Engineer: The target is an ATP-binding cassette domain-containing protein from Actinomycetes, possibly just one domain of it: MSGRTTNPGATLHQLPRQLARARTTEVLELADLADRRHHKVRTLSGGMRRRLEIARALLHQPRVLFLDEPTTGLDPHARARIWHHLTQLRDRTGTTLYVTTHYLEEAEHCDRAAVIDHGRIVAVGTPADLKAQIGEDRIRLHTDNDTAAVAALRDLGLRPARTGDGLTLRVADSARTVPLVVAALADRQLALRALTVTPPSLDEVFFHHTGHGTNTGTGTGTDPLEPK

The starting design is a 91-residue minibinder: NENISEEEFEKFQPPEGSIDIIIGKGFKKLFKYLRKKVEEDPKISIKKLSKLIFVYLDYYAEKKGGKISIPPELLEDLTEEELEKIKKLVE

Folding the sequences together gives this model.
Amino acid sequence: MSGRTTNPGATLHQLPRQLARARTTEVLELADLADRRHHKVRTLSGGMRRRLEIARALLHQPRVLFLDEPTTGLDPHARARIWHHLTQLRDRTGTTLYVTTHYLEEAEHCDRAAVIDHGRIVAVGTPADLKAQIGEDRIRLHTDNDTAAVAALRDLGLRPARTGDGLTLRVADSARTVPLVVAALADRQLALRALTVTPPSLDEVFFHHTGHGTNTGTGTGTDPLEPK
Amino acid sequence: NENISEEEFEKFQPPEGSIDIIIGKGFKKLFKYLRKKVEEDPKISIKKLSKLIFVYLDYYAEKKGGKISIPPELLEDLTEEELEKIKKLVE
Repeated sequence: MSGRTTNPGATLHQLPRQLARARTTEVLELADLADRRHHKVRTLSGGMRRRLEIARALLHQPRVLFLDEPTTGLDPHARARIWHHLTQLRDRTGTTLYVTTHYLEEAEHCDRAAVIDHGRIVAVGTPADLKAQIGEDRIRLHTDNDTAAVAALRDLGLRPARTGDGLTLRVADSARTVPLVVAALADRQLALRALTVTPPSLDEVFFHHTGHGTNTGTGTGTDPLEPK
Repeated sequence: NENISEEEFEKFQPPEGSIDIIIGKGFKKLFKYLRKKVEEDPKISIKKLSKLIFVYLDYYAEKKGGKISIPPELLEDLTEEELEKIKKLVE
């Protein structure tokens, strides 16, 4: 099923030329390089060349593709473009992708991740499974009297903390806990002005398993996580 | 150090058409070897590829002073030659 798109001399003769051209066009369009079909590779940015390399691998329609740090050395915009194309590849072709990266935030794009830190597998699962392993959601709430609300929440056996302009709780089962919080506040005639529930972030998953934070969470992307 | 559970190991084995990611460095030699395995056996199962990856990670953890315990039944369809090759890749 292999065709030649840029270099004649090694093409296996199993694939008609018309089919090879159609796949070349399709692959270039997937890589968002259709307007560069006739350009020399040396005129492309690093991100464009990386997309072209990935697109060329698609000409074989492989069952599996191994991508070793495919975004290393690229700026955040180029990294997002690569992941967009990898996701399109998976969706269009059904190809199984094995990817390595040292950027923890890139795990959000995967179906499953194995996180390695200091020579240990510290987490394995889907992004949702990894977040669920922390087992605690954050509830942030504001009331008309947060001091009284703290007392009410402690009577429920919860551990509210004052943070900035409101209260924060960490709870294992927010679906069960939110109604209890609402009812307890109402019983004490405390007005609930806002309530939000957030699941753990992947940075929090990493901290939970390793005991140290990452440089990639809220930063500018200048200090990516690099497990050694 | 915690060992990976059998349930976690089974979740590491991807279905066809997934994107699976390994967060870490130093896997270039492993991926080169796995590409060659696929070329030599185009029908190799994804499950076997995942087992080879996991064995590599186990040897990698052992080299770094960590500990991963692989249930022996997960090794049953790997040859001694494959296990020795993976061990050399960690070096």

Where does it sit?

Analyst: Binder residues 19 to 23 form a strand between two target strands, Leu97 to Thr101 and Arg112 to Ile116. The binder's second helix covers target Phe66, and its third runs past target Tyr98 and Ile121. All structures and binding effects here are computed rather than measured.

Engineer: With G24L, is binding tightened or loosened?

Analyst: Loosened, by the look of the prediction. Binder Gly24, just past the strand, makes a backbone hydrogen bond with target Thr101. The leucine mutant has no reliable placement, so this loop may need glycine's small size or flexibility.

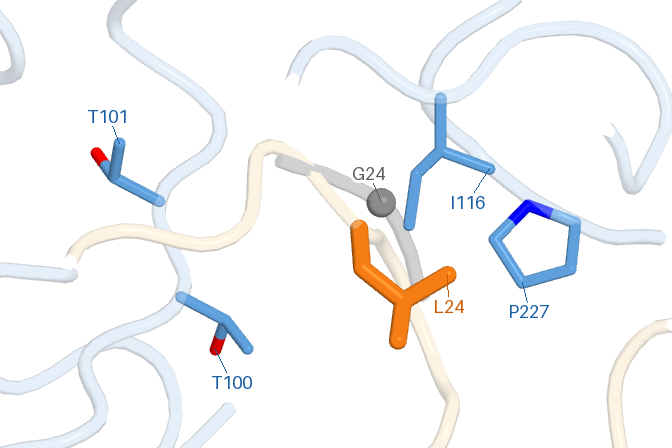
G24L near target Thr100, Thr101 and Ile116, with the old side chain gray, the new one orange and target residues blue. The close-ups each come from a single predicted structure, whose polar contacts are dashed; the text goes by what most predictions agree on, which may be fewer bonds.

Engineer: True or false: L34T would favor binding.

Analyst: False; it is predicted to disfavor binding. Leu34, in the binder's second helix, rests against target Phe66, and with threonine the docking becomes uncertain. A shorter, more polar side chain probably covers that ring poorly.

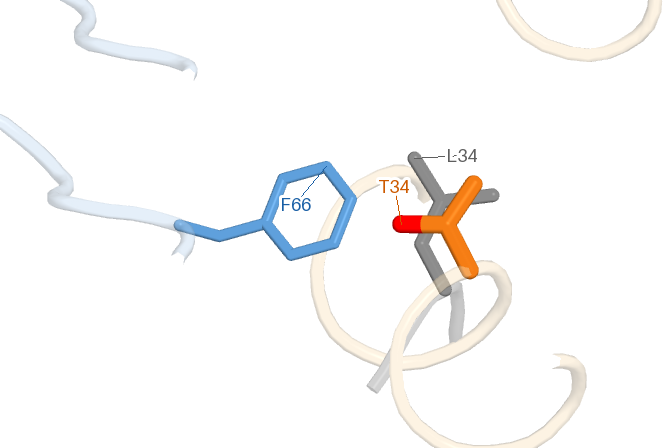
L34T beside target Phe66.

Engineer: Does R35I weaken or strengthen the association?

Analyst: It is expected to weaken it. Arg35, on the same binder helix, lies against target Phe66 and hydrogen-bonds to its backbone. Isoleucine's side chain cannot make that bond, and no dependable complex emerges.

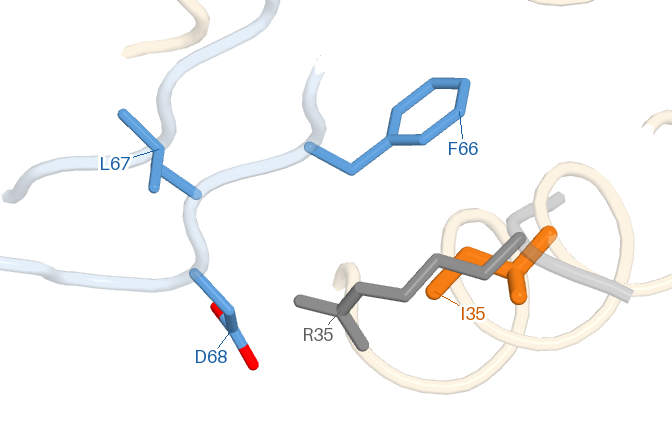
R35I with target Phe66, Leu67 and Asp68.

Engineer: Would you classify binding with Y60M as increased, decreased or unchanged?

Analyst: Increased, as modelled, making this the best design so far. Methionine in the binder's third helix touches target Gly119, as tyrosine did. Binder Ile4 replaces binder Ile68 against target Ile121, and binder Gly17 gains a backbone hydrogen bond to target Arg90. A flexible side chain may settle more easily here, though the local contact doesn't explain the gain.

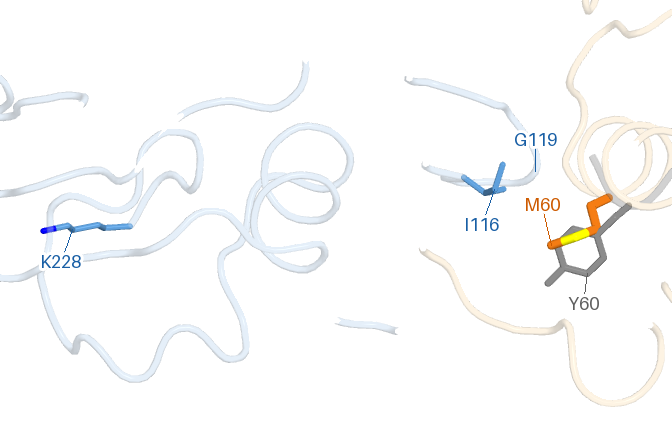
Y60M near target Ile116 and Gly119.

Engineer: How does E16L+F31L alter the interaction?

Analyst: The predicted interaction is about the same, so neither edit is kept. Binder loop residue 16 gives up its salt bridge with target Arg63 and only grazes target Thr96. In the second helix, Leu31 retains target Phe66, Asp68 and Thr100, but loses Leu67 and Tyr98. Binder Phe12 and Phe27 also lose packing. The contacts don't reveal why this costs so little.

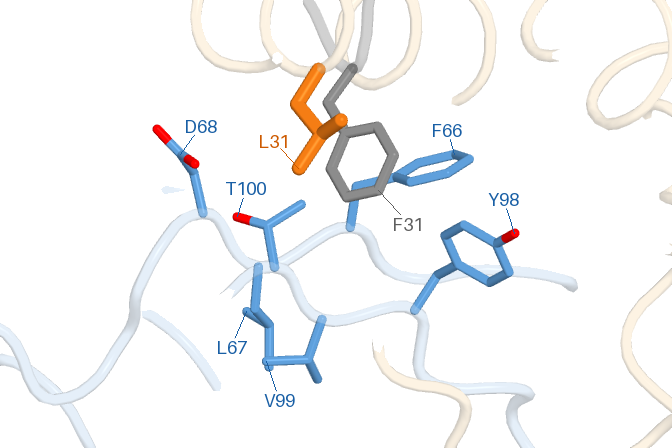
F31L amid target Phe66, Leu67, Asp68, Tyr98, Val99 and Thr100.

Engineer: Suppose Q13L+K43N were present. Would this be a poorer binder?

Analyst: No, a better one in the prediction, and both edits join Y60M. Both lie in binder loops. Gln13 only brushed target Arg112, and Leu13 finds no lasting partner; residue 43 skims target Arg63 before and after. Binder Ile4 leaves target Ile121. Removing a positive charge near an arginine might help, but neither edit can be credited alone.

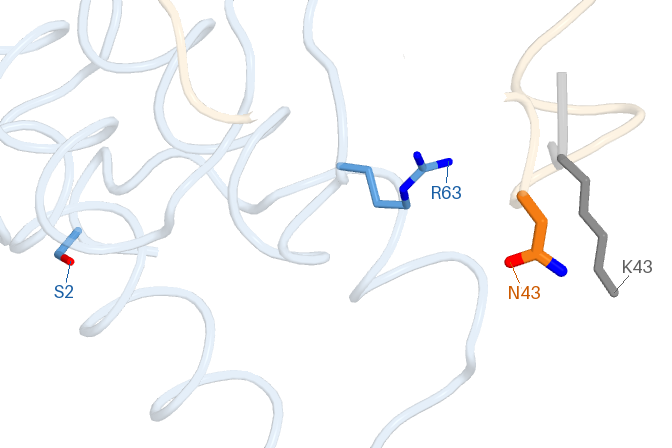
K43N near target Ser2 and Arg63.

Engineer: Does S45R tighten or loosen binding?

Analyst: It loosens predicted binding. Serine and arginine at this binder loop position both make only glancing contact with target Arg63. Repulsion between the positive charges is a plausible cause.

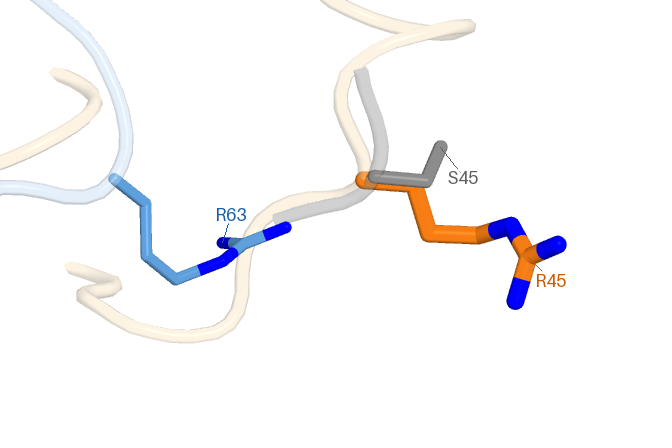
S45R beside target Arg63.

Engineer: True or false: relative to the best design so far, I21E would favor binding.

Analyst: False; it is computed to disfavor binding heavily. Ile21, midway along the binder strand, nestles against target Trp83, Ala107 and Cys110, while its backbone pairs with target Arg112 and Ala114. The glutamate mutant has no convincing pose, probably because burying a charge among those hydrophobic groups is costly.

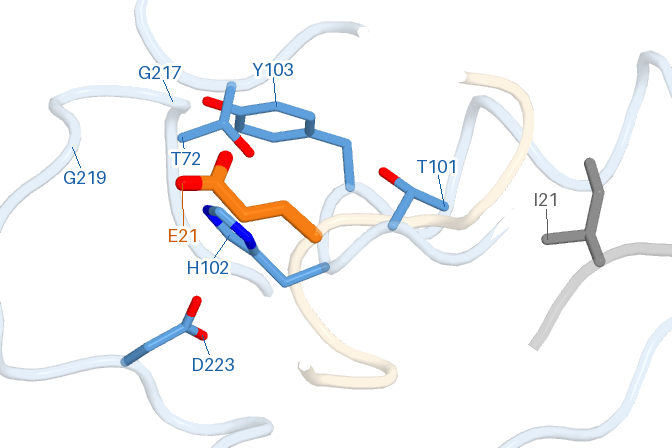
I21E laid onto the earlier design's pose, with target residues including Thr101, His102 and Tyr103.

Engineer: Is the association weaker or stronger with I23Q+I44F?

Analyst: Much weaker, according to the prediction. On the binder strand, Ile23 contacts target Leu104, Ala107 and Val115 and pairs with the backbone of target Ala114 and Ile116. Binder loop residue Ile44 makes a backbone hydrogen bond to target Arg63. The mutant cannot be placed reliably. Polar glutamine could spoil the hydrophobic patch, or phenylalanine could crowd the loop; their effects aren't separable.

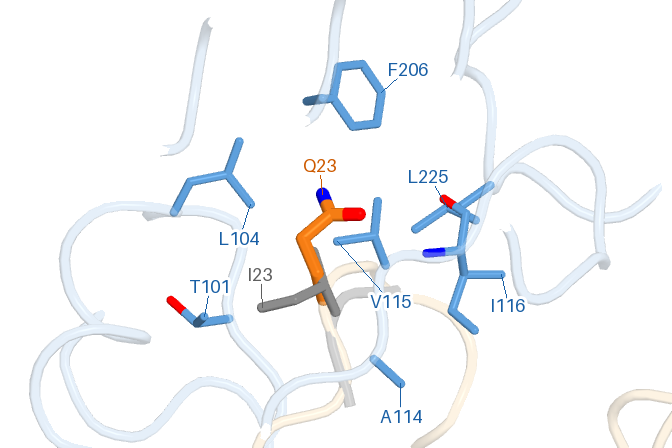
I23Q with target residues including Leu104, Ala114, Val115 and Ile116.

Engineer: Take R35I again, now alongside Y60M+Q13L+K43N. Is binding increased, decreased or unchanged?

Analyst: Sharply decreased, as computed. This time binder Ile35 is seen against target Phe66, but arginine's hydrogen bond to that residue's backbone is gone, and binder Leu49 loses the ring. Hydrophobic contact alone apparently cannot replace arginine's reach and hydrogen bonding.

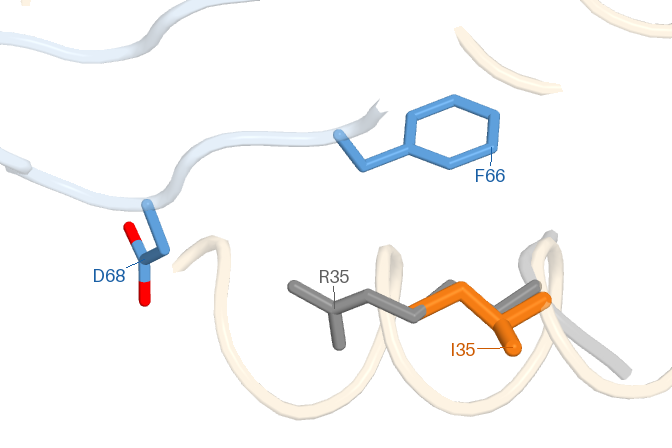
R35I next to target Phe66 and Asp68.

Engineer: What does I21V do to the interaction?

Analyst: The modelled interaction is enhanced, and the edit carries forward. Binder Val21 keeps isoleucine's backbone pairing and its contacts with target Trp83, Ala107 and Cys110, while binder Ile19 now reaches Trp83 too. Unlike glutamate, valine stays hydrophobic and suits a strand, and its smaller size may let its neighbor settle in.

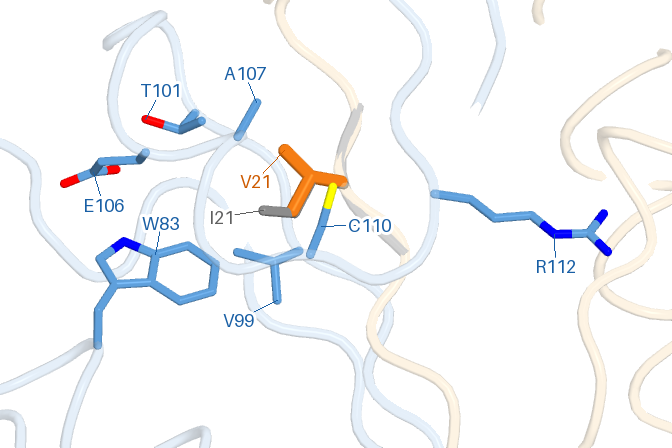
I21V among target residues including Trp83, Val99, Ala107 and Cys110.

Engineer: Suppose we add I22V. Does the binder become poorer?

Analyst: Yes, it is predicted to be far poorer. This binder strand residue keeps its backbone hydrogen bonds with target Val99 and Thr101, and binder Phe31 even gains contact with Val99. That doesn't explain the drop; perhaps the missing methyl group leaves a cavity.

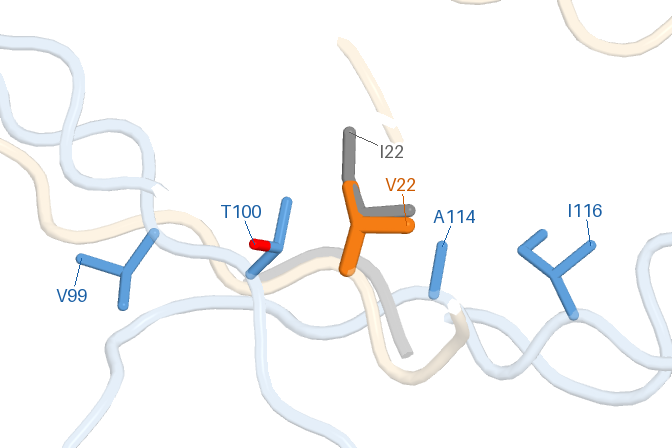
I22V with target Val99, Thr100, Ala114 and Ile116.

Engineer: With E16D, is binding tighter or looser?

Analyst: Much looser, going by the model. The shorter binder side chain loses the salt bridge to target Arg63 and merely grazes target Gly94 and Thr96. Binder Gly17 loses its hydrogen bond to target Arg90, while binder Leu13 gains one to target Arg112. E16L+F31L also lost the bridge without evident cost, so aspartate may bring its own penalty, perhaps a distorted loop.

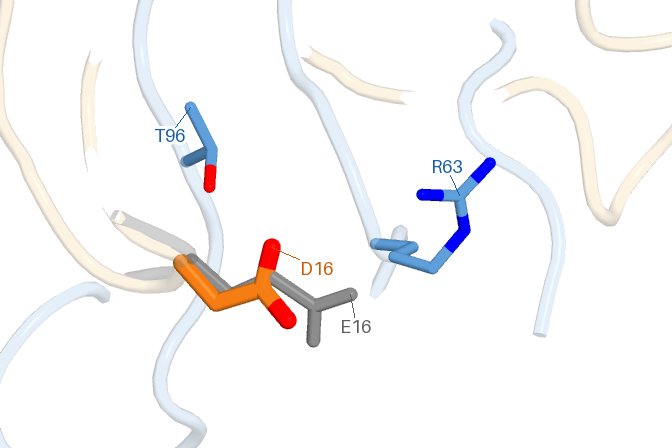
E16D near target Arg63 and Thr96.

Engineer: True or false: F27Y+K28R would favor binding.

Analyst: False; the pair is expected to disfavor it strongly. In the binder's second helix, residue 27 still lies on target Thr100, and residue 28 still hardly reaches target Asp68. The added hydroxyl or bulkier charged group may fit badly, but the contacts single out neither.

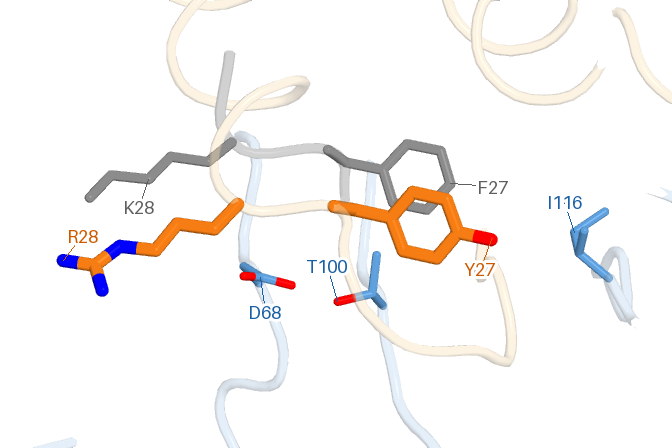
F27Y and K28R with target Asp68, Thr100 and Ile116.

Engineer: Does F27N weaken or strengthen the association?

Analyst: It greatly weakens the predicted association. Binder Phe27 covers target Thr100, and with small, polar asparagine no trustworthy arrangement appears. Both mutants at this position are consistent with a preference for a wholly nonpolar ring.

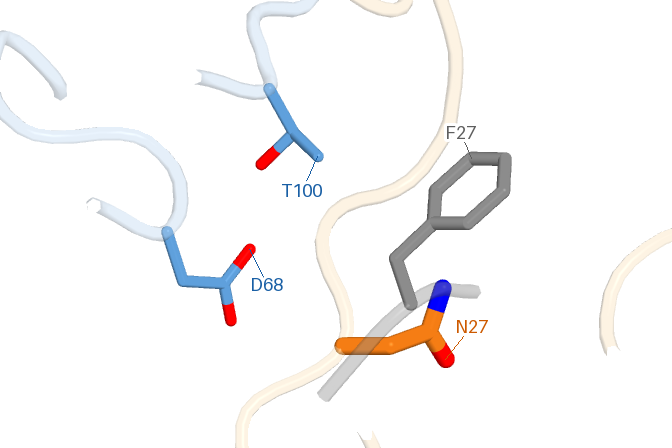
F27N beside target Asp68 and Thr100.

Engineer: How would you classify binding with D20A: increased, decreased or unchanged?

Analyst: Increased, in the computation, so the edit stays. On the binder strand, alanine preserves the backbone pairing with target Leu97 and Val99 and the contact with target Tyr98. Binder Pro14 gains Tyr98, and binder Glu8 and Lys11 reach target Val124, although binder Gly17 loses its bond to target Arg90. Removing a partly buried charge probably helps.

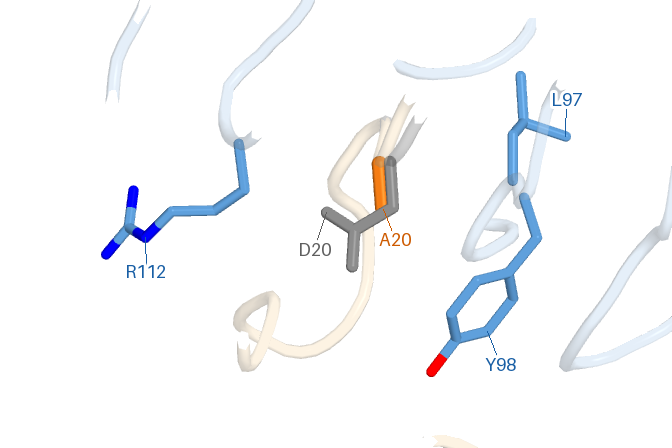
D20A with target Leu97, Tyr98 and Arg112.

Engineer: How does I19Y change the interaction?

Analyst: The predicted interaction is diminished, and the edit is dropped. At the start of the binder strand, tyrosine keeps the backbone bonds to target Asp111 and Arg112 and the packing against target Leu97 and Cys110, but trades target Trp83 and Arg90 for Val99. Binder Val21 loses Trp83 too, Pro15 loses target Arg112, and Ile46 loses target Tyr98. The ring may be too bulky for this pocket.

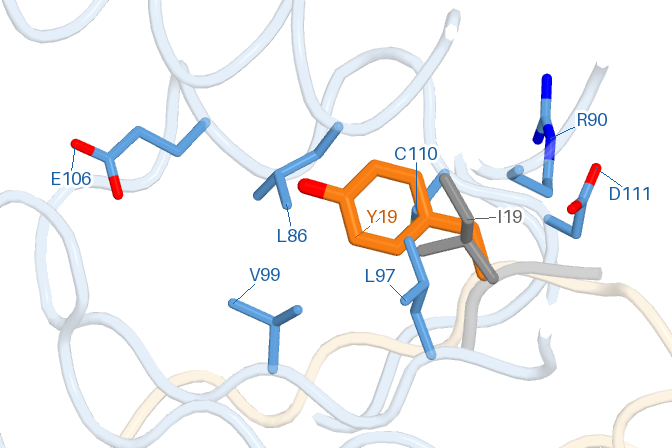
I19Y among target residues including Arg90, Leu97, Val99 and Cys110.

Engineer: Which design is best overall?

Analyst: The one carrying Q13L+D20A+I21V+K43N+Y60M, predicted to bind far better than the start, with a confidently modelled interface: NENISEEEFEKFLPPEGSIAVIIGKGFKKLFKYLRKKVEEDPNISIKKLSKLIFVYLDYMAEKKGGKISIPPELLEDLTEEELEKIKKLVE

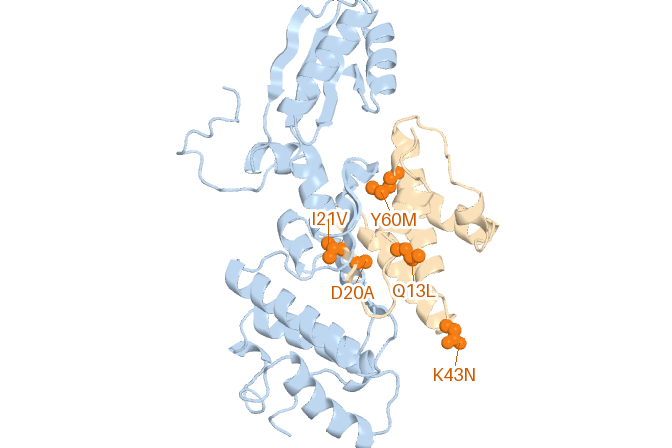
The whole final complex, with the target pale blue, the binder pale orange and side chains that differ from the start as orange spheres.

Engineer: So what does this target want from a binder?

Analyst: The predictions favor a hydrophobic strand hydrogen-bonded to target strands on both sides. That means binder Ile19 and Val21 against target Trp83 and Cys110, a small, uncharged Ala20 by target Tyr98, isoleucine at 22 and probably 23, then glycine at 24.

In the binder's second helix, they favor Phe27 on target Thr100, with Leu34 and Arg35 on target Phe66, the arginine also bonding to its backbone. Methionine is preferred to tyrosine at binder position 60, and binder Leu13 and Asn43 are supported only as a pair.

On the binder, they argue against charge at 20 or 21, a bulky ring at 19, leucine at 24, small polar residues at 27 or 34, isoleucine at 35, aspartate at 16, and arginine at 45 beside target Arg63. Even trimming isoleucine to valine depends on position: it is predicted to help at 21 and to cost heavily at 22.